# Substitutions in a nanobody against a DUF1653 domain-containing protein

Target, a DUF1653 domain-containing protein: MQQLQIGRVYRHFKGDYYLVEALAKDSESGEPCVIYRKLYGDGGLWVRPLAMFLSKVDREKYPDAEQEYRFALQDIPSAAGHE

Starting nanobody: QVQLVETGGGLVQPGGSLRLSCTASGFTLGDYFDRWVRQAPGKGLEWLSGIQAYSSTATYADSVKGRFTISRDNAKNTLYLQMNSLQPDDTAVYFCAAIRRVYDKKKKKLKVTLYWGQGTQVTVSS

The predicted pose of the binder on its target:
């Protein structure tokens, strides 16, 4: 079971990058939710339940996914051109 | 060879100003959303500002709004961050970051790639 790391970059299995900015609580359900920022497009904020953020890729729907979890923690980049 | 190189950091006194530059080589800035982030000692990354592709529309984190200004010079392939009214809490390594979709010949599809510079140190101390 992976642990959320706030202030870190994650890669979504479809290829886009996000910065996790906060953990918040849904005011109605009390469920913890991840507040994360797109590192593409307009740079807007998204929200998703923590359990869904930390969940594994559905391999029946996405059999060719290159990572196990829907969001994979990334190291802080130290050199350009990494692939 | 794709690179982002930040320059312009240094030591300043509180209330001072610095202008950071981020020059890209191997790809063109301005085709996508470009941004600045920073990392204070012992802390996580903090998004600061971004500037949208093809427009000059800029967004800022509340912590820097009114003090920092992002801009881009497409002719010089350079992203700027003008930082005014600097305070000790602004001490950090500052990074520019770019996301590009690059054709991957091996997989015969577009791949999203995240580029980061090495960072430039800004220290605000009396």
């Amino acid at each position: 079971m992976q642990q959320l790391q706030i202030g870190r970059v994650y890669r979504h299995f479809k290829g886009d990058y996000y910065l996790v900015e906060a953990l918040a609580k849904d005011s109605e359900s009390g469920e913890p939710c991840v507040i994360y920022r797109k590192l593409y497009g307009d740079g807007g904020l998204w929200v998703r339940p923590l359990a869904m953020f930390l969940s594994k890729v559905d391999r029946e729907k996405y059999p060719d996914a290159e990572q196990e979890y829907r969001f994979a923690l990334q190291d802080i980049p130290s050199a350009a051109g990494h692939e | 060879q794709v690179q982002l190189v930040e320059t312009g950091g240094g030591l300043v006194q509180p209330g001072g100003s610095l202008r950071l530059s981020c020059t890209a080589s191997g790809f063109t800035l301005g085709d996508y959303f470009d941004r600045w982030v920073r990392q204070a000692p012992g802390k996580g990354l903090e998004w600061l500002s971004g500037i949208q592709a093809y427009s000059s529309t800029a967004t800022y984190a509340d912590s820097v709004k009114g003090r920092f200004t992002i801009s881009r010079d497409n002719a010089k392939n350079t992203l700027y961050l003008q930082m005014n009214s600097l305070q000790p809490d602004d001490t950090a390594v500052y990074f520019c970051a770019a996301i590009r979709r690059v054709y991957d010949k091996k997989k015969k599809k577009l791949k999203v790639t995240l580029y980061w510079g090495q960072g430039t140190q800004v220290t605000v101390s009396s």

The site comprised target strand residues, including Gly15, Asp16 and Tyr17, and a target loop running from Leu39 to Gly43. The nanobody's CDR3 met the strand, with Arg101 forming a salt bridge to target Asp16 and both Val112 and Leu114 resting on target Tyr17. Phe33 and Arg35 of CDR1 faced the loop, while framework residues Leu45, Trp47 and Trp116 extended the interface.

Residues belong to the nanobody unless marked as the target's, and numbering is sequential along each chain rather than by an antibody scheme. All structures and binding outcomes here were predicted by modelling, and none was measured. Each design was compared with the parent sequence, meaning the best one up to that point.

1. Modelling of p.Thr57Ser + p.Val112Ile + p.Leu114Asp indicated severely impaired binding. No reliable pose emerged, so there were no new contacts to read. In the parent sequence, Thr57 of CDR2 had no stable contact, whereas Val112 and Leu114 both lay against target Tyr17. Placing a carboxylate against that ring seemed the likeliest problem, although the substitutions were not tested separately.

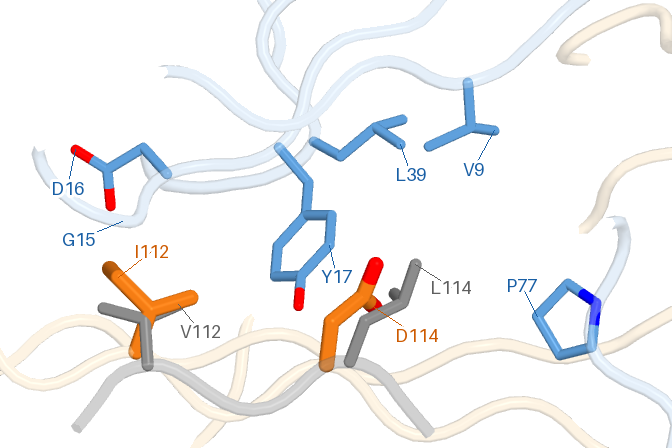
The p.Leu114Asp and p.Val112Ile substitutions are overlaid on the parent pose near target Gly15, Asp16 and Tyr17, with old side chains gray, new ones orange and target residues blue. Here and below, any dashes link polar atoms that lie close in one sampled model; a bond that most other predictions lack is treated as absent in the text.

2. With p.Tyr32His + p.Phe33Asp + p.Val112Asn, predicted binding improved greatly, and this became the parent sequence. Phe33 had lain across target Gly41 to Gly43; Asp33 instead met target Tyr40 and hydrogen-bonded to the backbone of target Gly41. A glycine leaves its backbone accessible, which may have suited the short polar side chain. Asn112 exchanged contact with target Tyr17 for a hydrogen bond to the backbone of target Gly15. Position 32 had no stable contact in either form, and Lys107 lost its salt bridge to target Glu66. No single substitution could be credited.

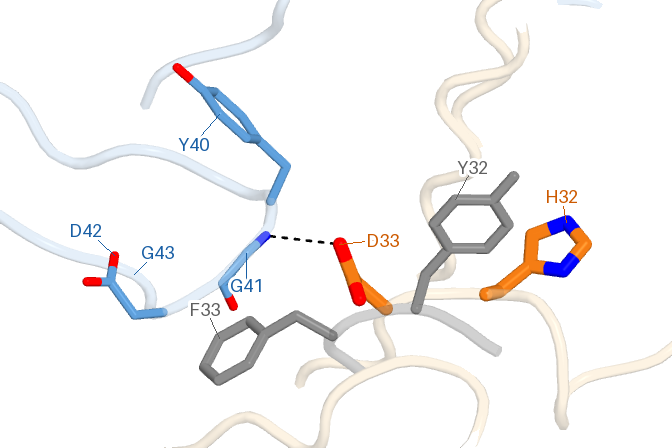
The p.Phe33Asp and p.Tyr32His substitutions are shown beside target Tyr40 to Gly43.

3. The nanobody with p.Gln52Leu + p.Leu110Asp was predicted to roughly match the parent sequence and was not kept. In CDR2, Leu52 rested on target Gly41 just as glutamine had, suggesting that the amide was dispensable. In CDR3, Leu110 had only grazed target Lys14, and Asp110 found no steady partner. A new contact between Thr59 and target Asp42 brought no evident benefit.

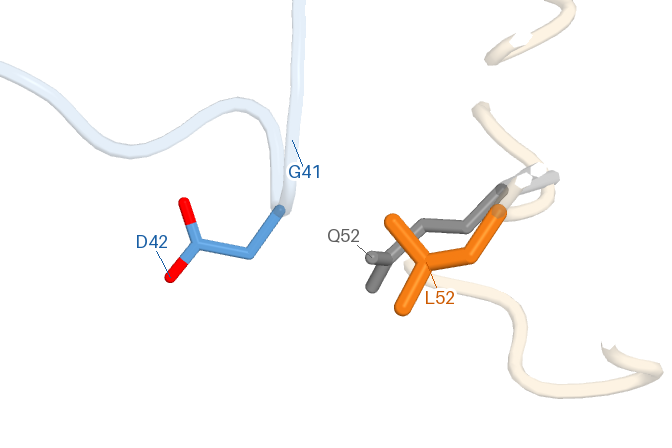
The p.Gln52Leu substitution is shown with target Gly41 and Asp42.

4. For p.Arg35Trp + p.Leu110Ser + p.Tyr115Leu, the predicted outcome was essentially no change in affinity, and the parent sequence stayed. Arg35 had hydrogen-bonded to the backbone of target Tyr40 and Gly41, whereas tryptophan leaned on target Leu39. In CDR3, Ser110 made no lasting contact, Leu115 settled against target Ala79, and Ile99 gained contact with target Tyr17. Added nonpolar packing may have offset the lost hydrogen bonds.

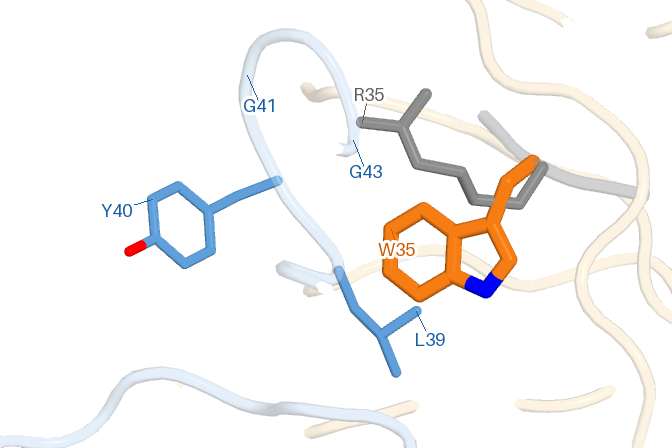
The p.Arg35Trp substitution is shown with target Leu39, Tyr40 and Gly41.

5. Modelling of p.Gln52Lys + p.Tyr115Leu indicated essentially unaltered binding, so neither was retained. Lys52 kept the contact with target Gly41, which apparently accepted amide, aliphatic and charged side chains alike. Tyr115 had only brushed target Gly81 and His82, and this time Leu115 had no stable contact, consistent with a peripheral position.

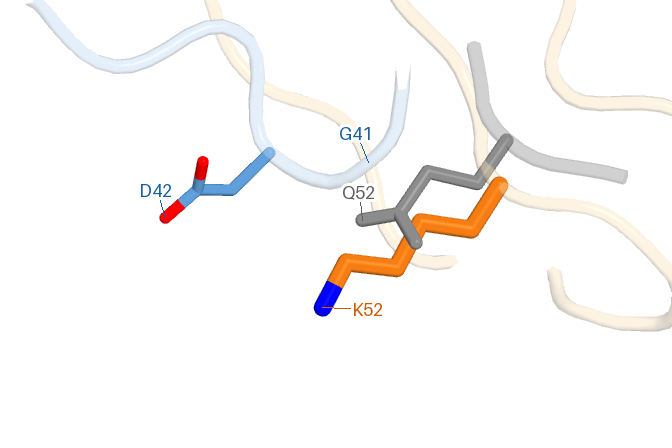
The p.Gln52Lys substitution is shown with target Gly41 and Asp42.

6. With p.Arg35Tyr + p.Arg101Leu + p.Leu114Trp, predicted binding deteriorated sharply, and the design was dropped. Arg101 had paired with target Asp16 and lain against target Tyr40; leucine did neither, and Asp33 also lost its contact with that tyrosine. Tyr35 preserved the hydrogen bonds to the loop backbone, while Trp114 reached target Leu39 and Ile76 as well as Tyr17. The lost salt bridge was a plausible cause, and the wider reach of tryptophan did not rescue the design.

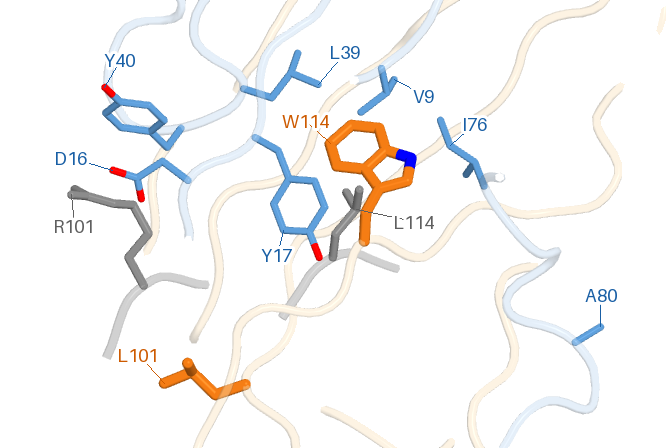
The p.Leu114Trp and p.Arg101Leu substitutions are shown among target Asp16, Tyr17, Leu39, Tyr40 and Ile76.

7. The nanobody with p.Asp33Pro + p.Arg35Lys + p.Ile99Gln was expected to bind about as well as the parent sequence, which remained in place. The pose shifted. Pro33 touched target Gly41 without a hydrogen bond, and Lys35 bonded to the backbone of target Leu39. Ile99 had rested on that leucine, whereas Gln99 hydrogen-bonded to target Asp16 and the backbone of target Tyr17. These new polar contacts on the strand may have balanced those lost on the loop.

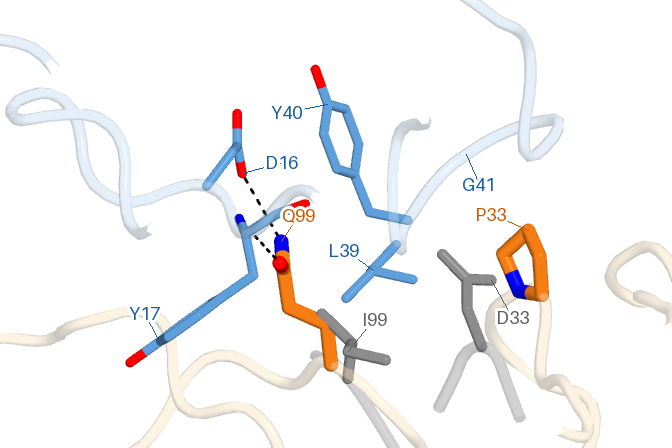
The p.Ile99Gln and p.Asp33Pro substitutions are shown with target Asp16, Tyr17 and Leu39 to Gly41.

8. For p.Asp33Ile + p.Arg101Ser + p.Lys109Asn, the predicted outcome was a large loss of affinity, and none was kept. In a shifted pose, Ser101 had no steady contact, and Ile33 lay on target Tyr40 and Gly41 with no side-chain group able to hydrogen-bond. Lys109 of CDR3 had merely skimmed target Glu66, so losing that contact probably mattered less than losing the salt bridge and the loop hydrogen bond.

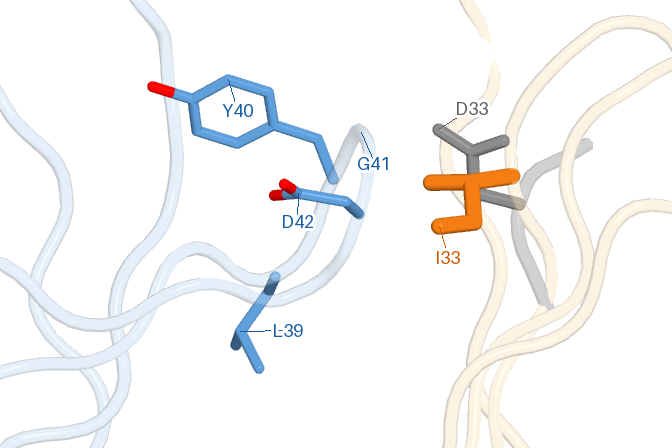
The p.Asp33Ile substitution is shown beside target Leu39 to Asp42.

9. Modelling of p.Asp33Gln + p.Arg101Asn indicated severely impaired binding, leaving the parent sequence unchanged. Gln33 retained the hydrogen bond to target Gly41, though not the packing against target Tyr40, and Gln52 lost its loop contact. Asn101, shorter than arginine and neutral, no longer engaged target Asp16. Because the loop hydrogen bond survived, suspicion fell more firmly on the missing salt bridge.

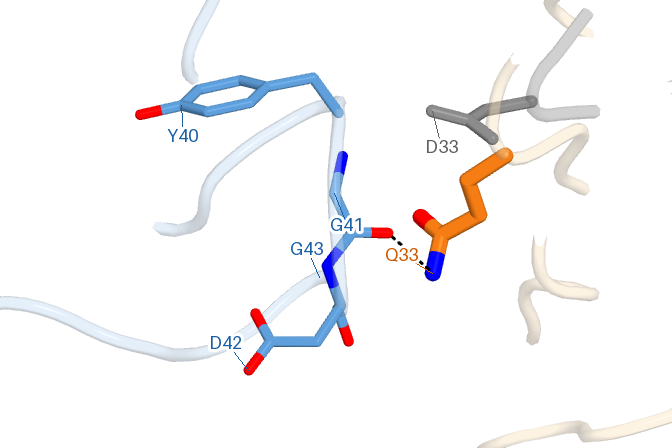
The p.Asp33Gln substitution is shown beside target Tyr40 to Gly43.

10. With p.Arg101Ile + p.Asn112Pro + p.Leu114Ile, computed binding deteriorated greatly, and the design was set aside. Ile101 lost the contacts with target Asp16 and Tyr40. Pro112 lay against target Gly15 and Asp16 but lacked asparagine's hydrogen bond, while Ile114 still met target Tyr17. Nonpolar contact with the target aspartate appeared to be a poor replacement for a charged partner, though all three substitutions could have contributed.

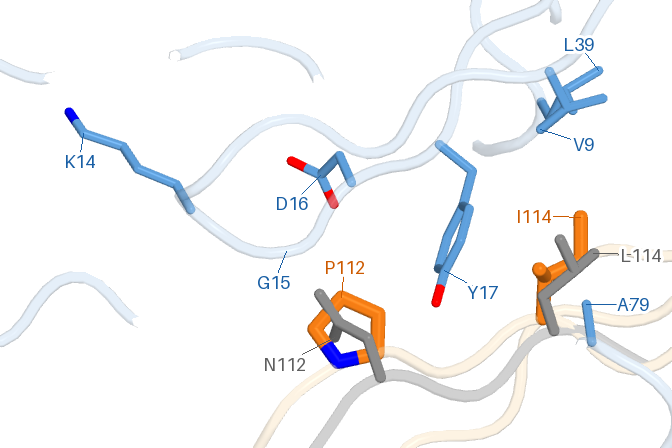
The p.Asn112Pro and p.Leu114Ile substitutions are shown along target Lys14 to Tyr17.

11. The nanobody with p.Asp33Ile + p.Arg35Lys + p.Leu114His was predicted to fall far short of the parent sequence and was discarded. Here Arg101 was intact, but Ile33 and Lys35 gave up the hydrogen bonds to target Tyr40 and Gly41, with lysine bonding to the backbone of target Leu39 instead. His114 contacted target Tyr17 and Leu39. Similar loop losses had been tolerated in design 7, so a polar imidazole on this hydrophobic patch was a reasonable suspect, as was the absence of compensation from Gln99.

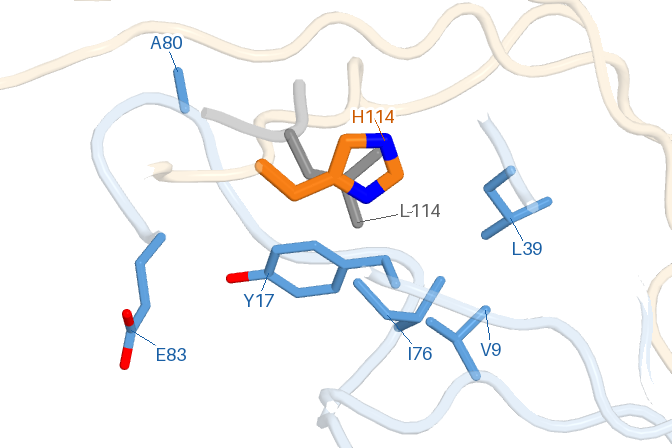
The p.Leu114His substitution is shown with target Val9, Tyr17, Leu39 and Ile76.

12. For p.Asp33Ser + p.Arg35Tyr + p.Leu110Asp, the predicted outcome was a loss of affinity, so the parent sequence stood. Ser33 scarcely reached target Gly41, losing both the hydrogen bond and the contact with target Tyr40. Tyr35 maintained the backbone hydrogen bonds, and Asp110 again had no partner, as in the neutral design 3. The smaller residue at position 33 may have been responsible, although Tyr35 could not be cleared. Restoration of the salt bridge from Lys107 to target Glu66 did not make up the difference.

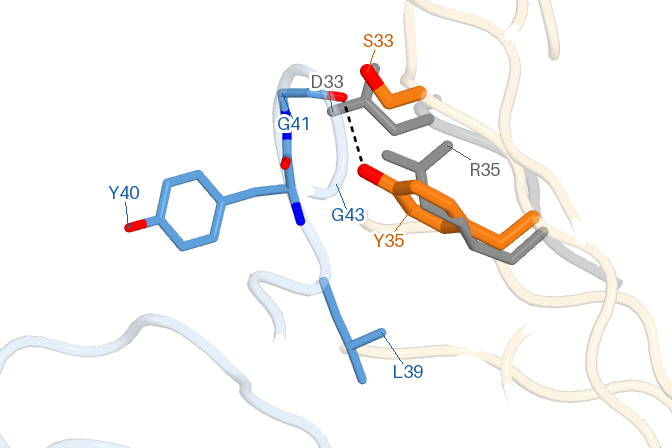
The p.Arg35Tyr and p.Asp33Ser substitutions are shown with target Leu39, Tyr40 and Gly41.

13. Modelling of p.Asp34Asn + p.Asn112Val indicated improved binding, and this became the parent sequence. Restoring valine sacrificed the hydrogen bond to target Gly15 but spread the packing across target Gly15, Asp16 and Tyr17. A compact hydrophobic side chain probably fitted this strand better, implying that the gain in design 2 had come from CDR1. Position 34 had no stable contact before or after, though removing its charge could have helped indirectly.

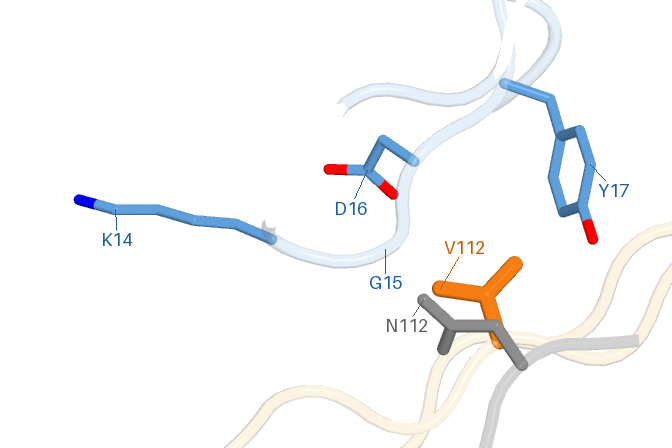
The p.Asn112Val substitution is shown along target Lys14 to Tyr17.

14. With p.Gly30Tyr + p.Asp33Tyr, predicted binding persisted almost unchanged, and neither was carried forward. Position 30 of CDR1 remained without a steady contact. Tyr33 lost the hydrogen bond but lay against target Tyr40 and Gly41, so its broad ring may have compensated. A negative charge at position 33 was evidently not required.

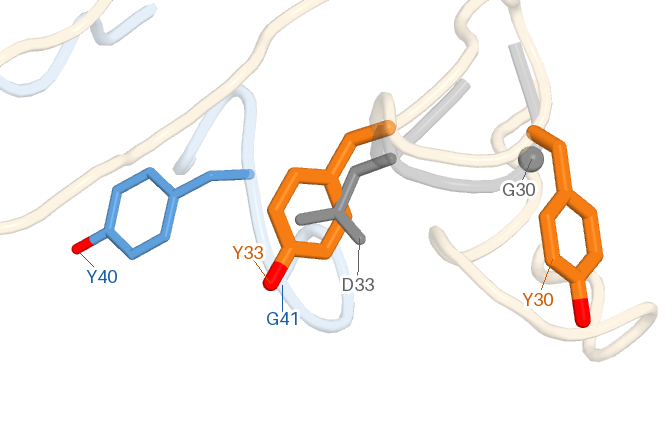
The p.Asp33Tyr and p.Gly30Tyr substitutions are shown with target Tyr40 and Gly41.

15. The nanobody with p.Val112Ile + p.Leu114Val was predicted to underperform the parent sequence and was not kept. Ile112 still covered target Gly15 to Tyr17, and Val114 still touched target Tyr17, so the contacts did not explain the loss. Adding a carbon at one position while shortening and rebranching the other may have spoiled the fine fit.

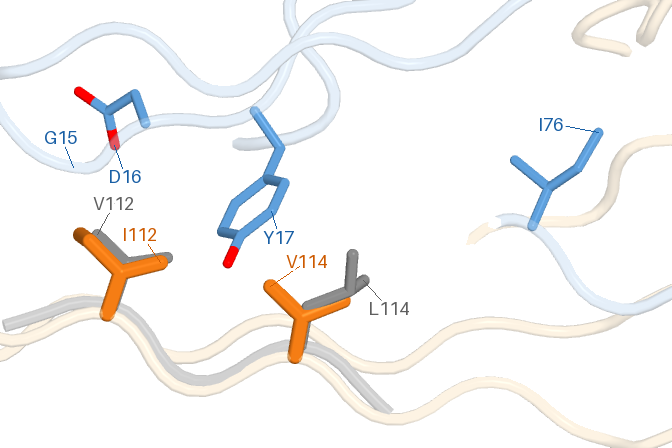
The p.Val112Ile and p.Leu114Val substitutions are shown with target Gly15, Asp16, Tyr17 and Ile76.

16. For p.Arg35Met + p.Arg101Met + p.Leu110Arg, the predicted outcome was little or no change in affinity, and the parent sequence was retained. Met101 lost the salt bridge, but Arg110 now formed one with the same target Asp16, which Leu110 had only grazed. This suggested that the positive charge could be supplied from another CDR3 position. Met35 exchanged the loop hydrogen bonds for packing against target Leu39, while Trp47 gained contact with target Gly43 and Thr59 hydrogen-bonded to the backbone of target Asp42. Those additions may also have compensated.

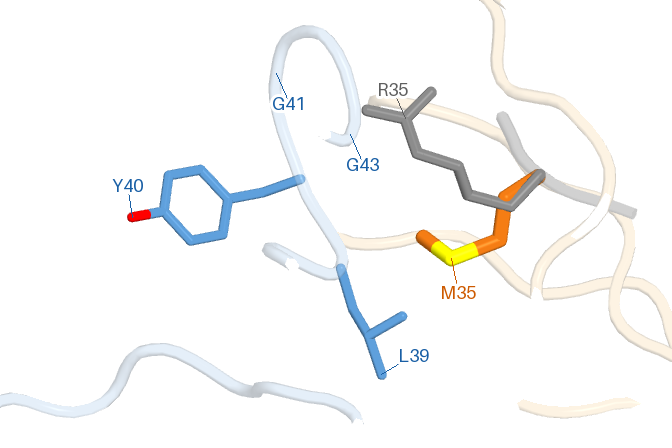
The p.Arg35Met substitution is shown with target Leu39, Tyr40, Gly41 and Gly43.

The best sequence overall was design 13, which differed from the start by p.Tyr32His + p.Phe33Asp + p.Asp34Asn. It was predicted to bind far better than the starting nanobody, and its interface was modelled with confidence.

Final nanobody: QVQLVETGGGLVQPGGSLRLSCTASGFTLGDHDNRWVRQAPGKGLEWLSGIQAYSSTATYADSVKGRFTISRDNAKNTLYLQMNSLQPDDTAVYFCAAIRRVYDKKKKKLKVTLYWGQGTQVTVSS

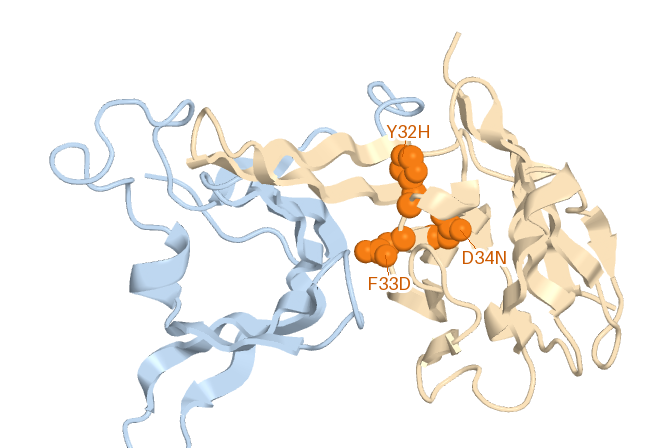
The final complex is shown with the target pale blue, the nanobody pale orange and the side chains that differ from the start as orange spheres.

On the target strand, the predictions favored an arginine paired with target Asp16, supplied from position 101 or, in one combination, from 110. Every design that removed this salt bridge without replacing it fared far worse. Beside it, they favored hydrophobic Val112 and Leu114 over target Gly15 to Tyr17. All designs that replaced Leu114 lost ground, though each carried other substitutions.

On the target loop, the predictions favored Asp33 and Arg35, together contacting target Tyr40 and hydrogen-bonding to the backbone, with His32 and Asn34 alongside. This region was more permissive: tyrosine at 33 and tryptophan or methionine at 35 appeared in designs that held level. Positions 30, 52 and 115 tolerated change without evident benefit. The framework completed the interface, with Leu45 on target Gly7, Trp47 on target Arg37, and Phe95 and Trp116 on target Pro77, but these were never varied. The changes to avoid, on these predictions, were leaving target Asp16 without a positive partner, weakening the loop contacts without compensation, and altering the shape or polarity of the aliphatic pair against target Tyr17.